# Substitutions in a minibinder against a gigaxonin-like protein from Montipora

Target sequence: MEKEVKMKPKDVGSGEVTFFLEGKEVTANREKLSAASDFFSVLLNSNTKESKEGTIRSEFMNESIMKDVLEFANSGNVQVTKENALDLIEAADYLLMPGLKTIAGKFVEKEMLSLANCIACYYFAKRYNCDSLESVVRKFIILNFKAVTKTQDFLGLESQQAEEWIRSARVFDQTTKAASQTQPRNISMRTSM

Starting binder, 63 residues: QKMTKEEKKSRQKIFKFFAKTLRKRYKKLGISKKKINEYIKEFYKAVKNGDSVPKVYLKLIRI

Computed backbone of the complex, before any changes:
């Protein structure tokens, strides 16, 4: 039996999907979108209205952010800025797009992290399952803990959260202090005599 | 309204996947088991009634 491939229409389950974004239509490749996002993979590969119609009405997400999401799915690239990085992480978490989340998380780490924002950044990364960013920011907070305790974000923490940070920093200081205080002593050479 | 066998399978697949995703997020956020069950019932009801899955899911995941 020969393969019937005489037609290659975009709309037969492996073609394109159309998004309606603020009155405009934007198309995306269904296979690339599904590969980049478990959310779209399930939505577009089930017998849903969206899968059958090949359309998604996306009034629930910022148009600019959705266009960035679609660009990432299509090309593996996206322009991350200080203005969109956090929204991209949030969108990537909601749409289950680990590649996009990683790219945006690295931008936050490199271009946005500061003493003033590190506490908020930590809980943001934790909230949106941005594990690499969470780990890096945790380390940054502990390494700079004295300065961090003076920030508005730290002073605004609930007691239990603050106590956990203080405990973590104390353990780190004890480990670092022990290492730096284990300098070789000039042991009396009486035993060597 | 009468549903086909394929439509029932699709609804069950969608519910199972997105409910699991919502529960995982709610547990991480420390939301009570009682409240989690209420949100999941809201999602199921919307899907059963034919509401837009993306719209309902994104409303609920933002809690």
């Amino acid at each position: 039996m020969e393969k019937e491939v005489k037609m290659k229409p975009k709309d037969v389950g492996s073609g394109e999907v159309t998004f309606f974004l603020e009155g405009k239509e934007v198309t995306a490749n269904r296979e690339k979108l599904s590969a980049a996002s478990d959310f779209f993979s399930v939505l577009l590969n089930s017998n849903t209205k969206e899968s059958k119609e090949g359309t998604i009405r996306s009034e629930f997400m910022n148009e600019s952010i959705m266009k960035d999401v679609l660009e990432f799915a299509n090309s593996g690239n996206v322009q991350v800025t200080k203005e969109n990085a956090l929204d991209l992480i949030e969108a990537a978490d909601y749409l289950l797009m680990p590649g996009l989340k990683t790219i945006a998380g690295k931008f936050v780490e490199k271009e946005m992290l500061s003493l003033a924002n590190c506490i908020a950044c930590y809980y943001f990364a934790k909230r949106y399952n941005c594990d690499s960013l969470e780990s890096v920011v945790r380390k940054f907070i502990i390494l700079n803990f004295k300065a961090v305790t003076k920030t508005q974000d730290f002073l605004g923490l609930e007691s239990q959260q603050a106590e956990e940070w203080i405990r973590s920093a104390r353990v780190f200081d004890q480990t670092t202090k022990a290492a730096s205080q284990t300098q070789p002593r000039n042991i009396s050479m009486r035993t060597s005599m | 309204q009468k549903m086909t066998k394929e439509e029932k399978k699709s609804r069950q697949k969608i519910f199972k996947f997105f409910a699991k995703t919502l529960r995982k997020r709610y547990k991480k956020l420390g939301i009570s088991k009682k409240k989690i069950n209420e949100y999941i019932k809201e999602f199921y009801k919307a899907v059963k009634n034919g509401d837009s899955v993306p719209k309902v899911y994104l409303k609920l995941i933002r809690i």

The site on the target combined a hydrophobic surface (F39, V42, L43, F60, M61, Y94 and L96) with polar stretches around N47 to K52 and K126 to E134. The binder met it with its first and third helices. Every structure and binding outcome described here was computed rather than measured. Substitutions always refer to the binder.

## E7D and L29P

Binder E7 formed a salt bridge with target K52, and L29 rested against target R127. The variant came out level with the start in the prediction and was not kept. D7 hydrogen-bonded to target N47 instead, while P29 made no lasting contact. Neither original contact appeared essential.

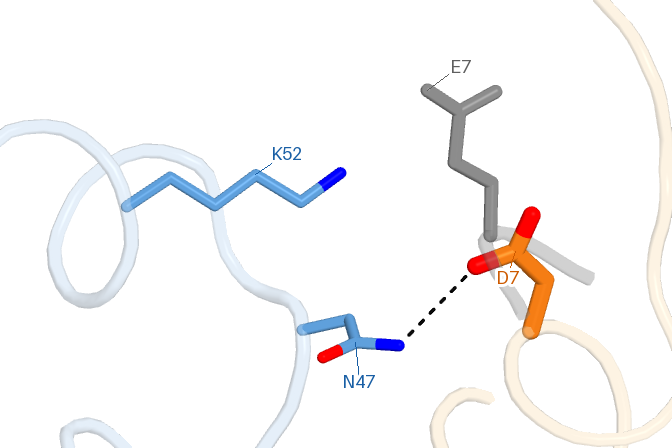
E7D near target N47 and K52, with the old side chain gray, the new one orange and target residues blue. Each close-up shows one of several predicted models, with close polar atoms joined by dashes; the text goes by what most predictions agree on, which may be fewer bonds.

## L29K and I61A

Binder L29 lay against target R127, and I61 against target Y94. Predicted binding was about the same, so the start remained the best design so far. K29 put a positive charge near R127, and A61 still reached Y94, although binder Y57 lost its packing against that ring. A large side chain seemed unnecessary at position 61.

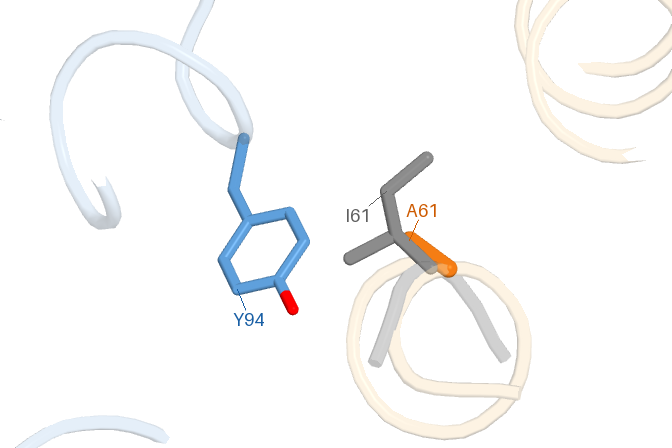
I61A beside target Y94.

## S52D and Y57N

Binder S52 only grazed target E50. Y57 sat against target F39 and Y94 and hydrogen-bonded to the Y94 backbone. This variant fell far behind in the prediction, with no reliable bound arrangement. Losing the aromatic ring was a plausible cause, but so was placing an acid near E50.

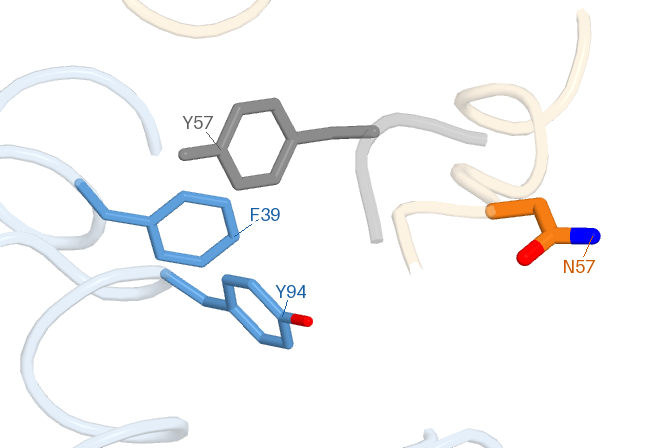
Y57N with target F39 and Y94, the variant laid onto the earlier design's pose.

## I31V

Binder I31, in a loop, had no consistent contact with the target. Shortening it left predicted binding essentially unchanged, and the substitution was not kept. V31 also stayed clear of the target, probably explaining why one methyl group mattered so little.

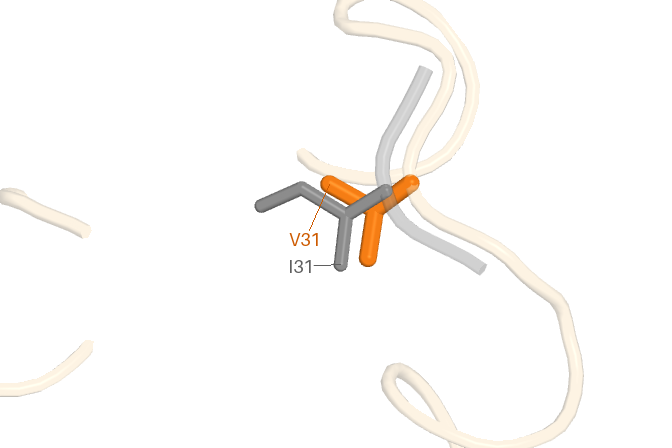
I31V, with no target residue close enough to draw.

## F17M and I61F

Binder F17 touched target D38, V42 and L96, while I61 touched target Y94. The variant was predicted to bind worse and was dropped. M17 kept V42 and L96 but lost D38. F61 spread across target D93, Y94 and Y128, and binder Y57 lost its hydrogen bond to the Y94 backbone. The added bulk may have disturbed its neighbors, or methionine may have fitted less well than a flat ring.

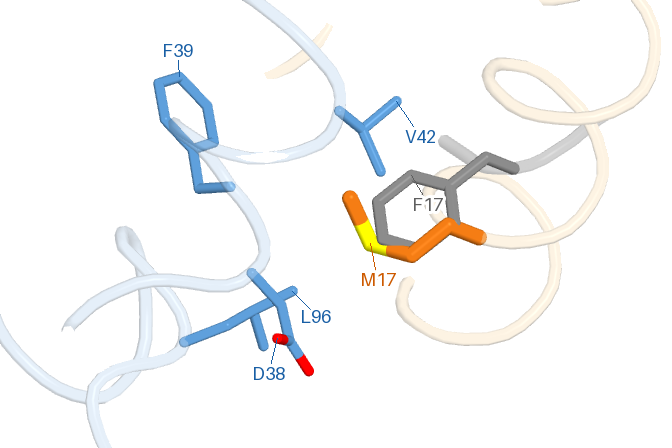
F17M among target D38, F39, V42 and L96.

## F17L and L58I

Binder F17 covered target D38, V42 and L96, and L58 nestled against target F60, M61 and Y94. This pair came out behind in the prediction and was set aside. L17 retained the same partners, whereas I58 no longer reached M61. Isoleucine branches closer to the backbone and may have filled that space poorly, though a cost from F17L could not be excluded.

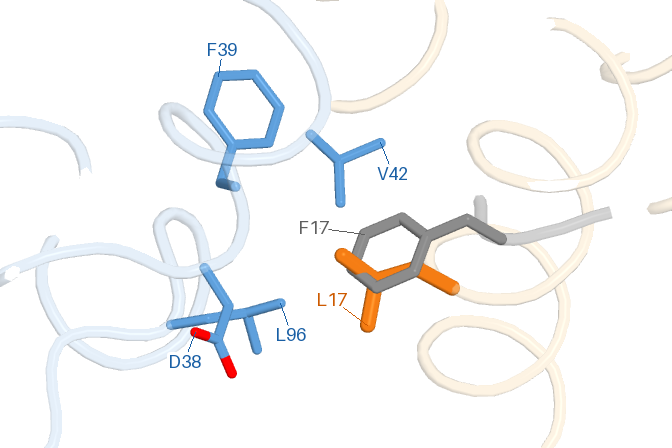
F17L among target D38, F39, V42 and L96.

## Y57G

Binder Y57, which contacted target F39 and Y94, was changed on its own. The variant was predicted to bind far worse, and the start stayed in place. No dependable binding pose emerged. Glycine removes the whole side chain and can destabilize a helix, but together with the earlier asparagine variant, this suggested that the tyrosine anchored the binder.

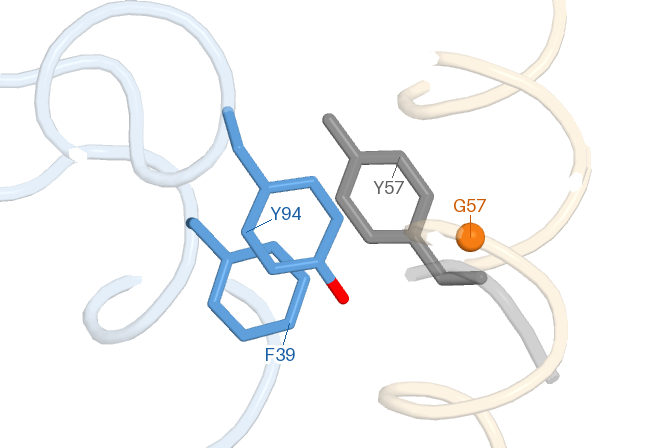
Y57G beside target F39 and Y94.

## E6D

Binder E6 made only glancing contact with target N47. The prediction placed this variant alongside the start, and it was not adopted. D6 kept the same charge and the same faint contact, consistent with a position on the fringe of the site.

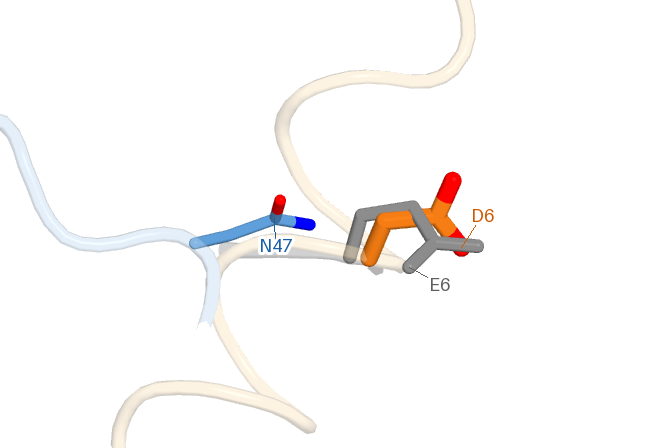
E6D near target N47.

## I61L

Binder I61 leaned on target Y94. With leucine there, the design came out behind in the prediction and was discarded. L61 still touched Y94, but packing was lost between binder Y57 and that ring, and between binder P54 and target E50. The alanine variant had lost the same Y57 contact at no evident cost, so that loss alone was a poor explanation. Leucine's shape may have been harder to accommodate.

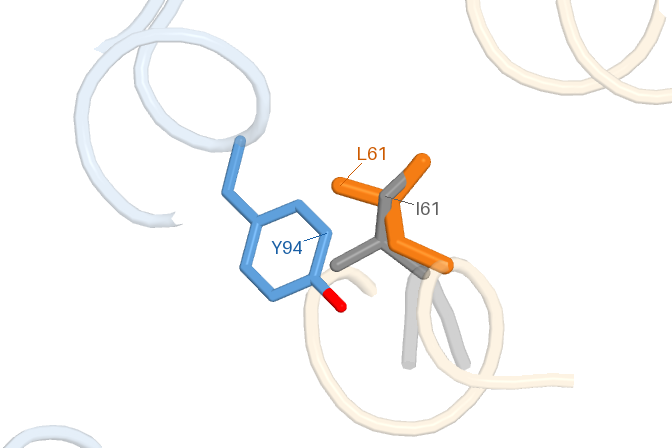
I61L beside target Y94.

## S10D and P54G

Binder S10 touched target N47 and hydrogen-bonded to its backbone. P54, in the third helix, lay against target F39, L43, E50 and F60. The variant came out ahead in the prediction and became the best design so far.

D10 kept the hydrogen bond, and G54 gave up proline's packing for a backbone hydrogen bond to E50. Binder F18 now reached L43, and L58 reached F39. Removing the proline ring may have let these larger side chains settle in, although the two substitutions were never tested separately.

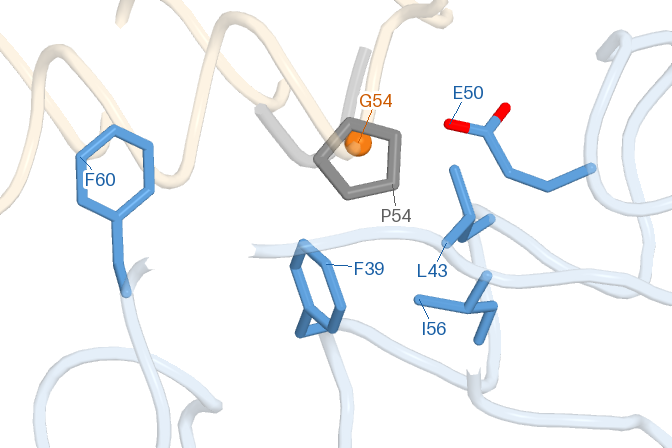
P54G among target F39, L43, E50, I56 and F60.

## R25K and K55N

Binder R25 formed a salt bridge with target D93 and touched Y94 and Y128, but sat near the like charge of target R127. K55 made a backbone hydrogen bond to target E50. This pair was predicted to bind better than the best design so far, and both substitutions were carried forward.

K25 preserved the salt bridge and hydrogen-bonded to the R127 backbone, without the close approach of like charges. N55 hydrogen-bonded to target S58 and E59 and rested against F60. Reduced repulsion, a short amide suited to the target's polar groups, or both could have accounted for the gain.

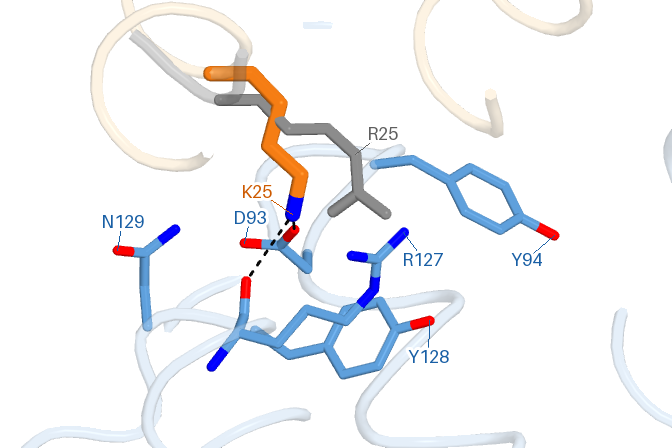
R25K among target D93, Y94, R127, Y128 and N129.

## Q12M

Binder Q12, in the first helix, did not contact the target consistently. The methionine variant came out ahead in the prediction and took over as the best design so far. M12 made no lasting contact either. Elsewhere, binder E7 regained its salt bridge with target K52 and I14 shifted from target T48 to V42, while the F17 contact with target D38 and the G54 hydrogen bond disappeared. The contacts offered no clear explanation, so any benefit was presumably indirect.

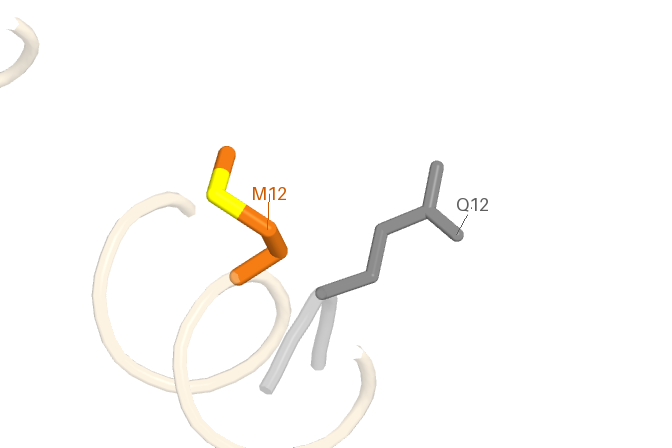
Q12M, with no target residue close enough to draw.

## L58S

Binder L58 now contacted target F39, F60, M61 and Y94. Serine left the design far behind in the prediction and was rejected. The new side chain touched only F60, and binder N55 lost its hold on target S58 and F60. A small polar residue probably left a gap in the hydrophobic center of the interface.

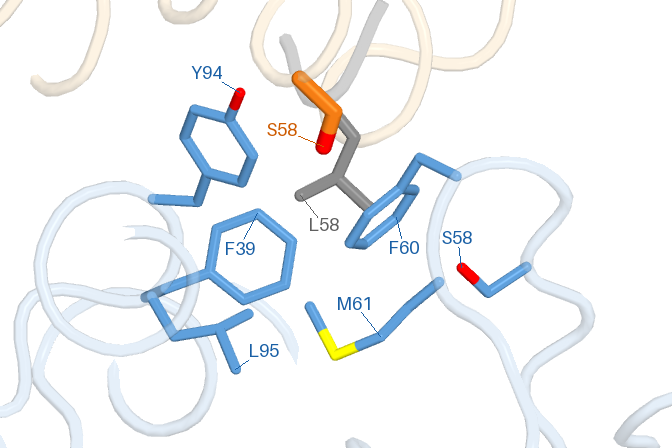
L58S among target F39, S58, F60, M61, Y94 and L95.

## N55H and R62Q

Binder N55 hydrogen-bonded to target S58 and touched F60. R62 lay against target F60 and Y94, hydrogen-bonding to the F60 backbone and to Y94. The variant was predicted to bind worse and was not kept. H55 touched E59 and F60 but lacked the bond to S58. Q62 kept the backbone bond and the Y94 packing, losing the rest. The thinner hydrogen-bond network may have been responsible, through either substitution.

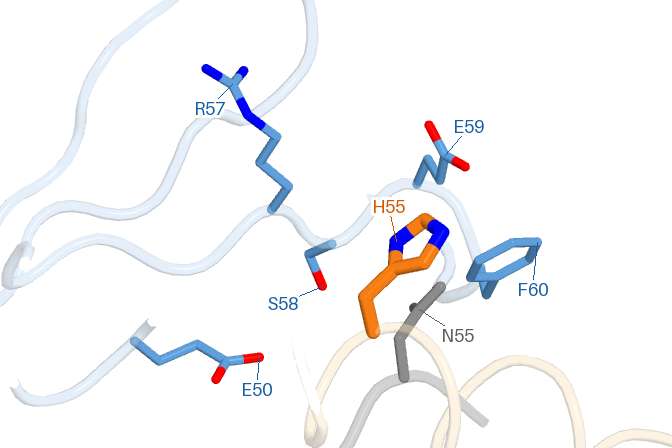
N55H among target E50, R57, S58, E59 and F60.

## E6W and E7Q

Binder E6 brushed target N47, and E7 paired with target K52. This variant came out behind in the prediction, leaving the best design so far unchanged. W6 lay against N47, Q7 lost the salt bridge, and binder D10, I14 and Y57 each lost some packing. Since the earlier aspartate variant had given up that bridge without penalty, the bulky tryptophan or the removal of negative charge seemed likelier causes.

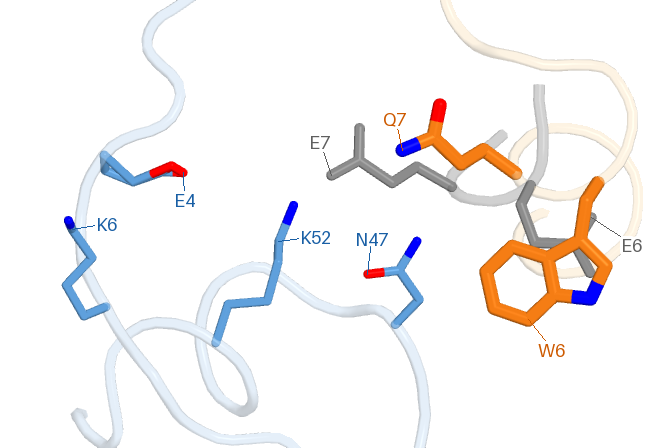
E7Q and E6W near target E4, K6, N47 and K52.

## The final design

The best design overall carried S10D, Q12M, R25K, P54G and K55N. It was predicted to bind far better than the start, with a confidently modelled interface.

Final sequence: QKMTKEEKKDRMKIFKFFAKTLRKKYKKLGISKKKINEYIKEFYKAVKNGDSVGNVYLKLIRI

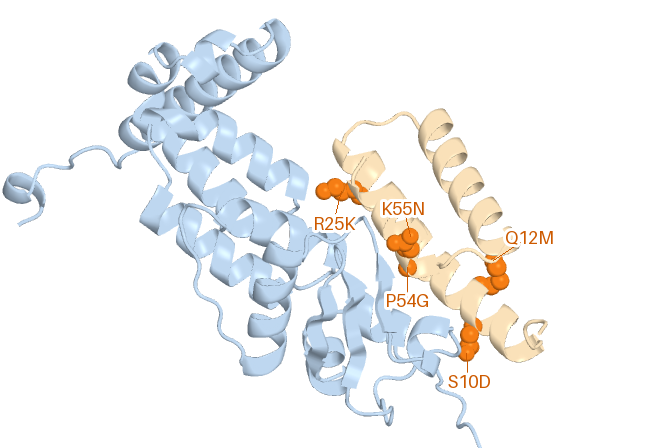
The final complex, with the target pale blue, the binder pale orange and the side chains that differ from the start as orange spheres.

## What this target wants

The predictions favored large side chains against target F39, F60, M61 and Y94, supplied by tyrosine at binder position 57 and leucine at 58. Shrinking either one alone caused a large predicted loss. Binder I14, F17 and F18 covered the adjoining surface around target V42, and both variants that replaced F17 fell behind, though each carried another substitution.

Around this core, the favored design had lysine at 25 facing target D93, asparagine at 55 facing target S58, and arginine at 62 reaching target F60 and Y94. It also had aspartate at 10 and glycine at 54. Evidence for all of these came from paired substitutions, whereas methionine at 12 helped on its own, without a direct contact.

The predictions argued against small residues at 57 or 58, against leucine at 61 and, less certainly, against phenylalanine at 61 or replacing both acids at 6 and 7. Positions 29 and 31 tolerated the substitutions tried.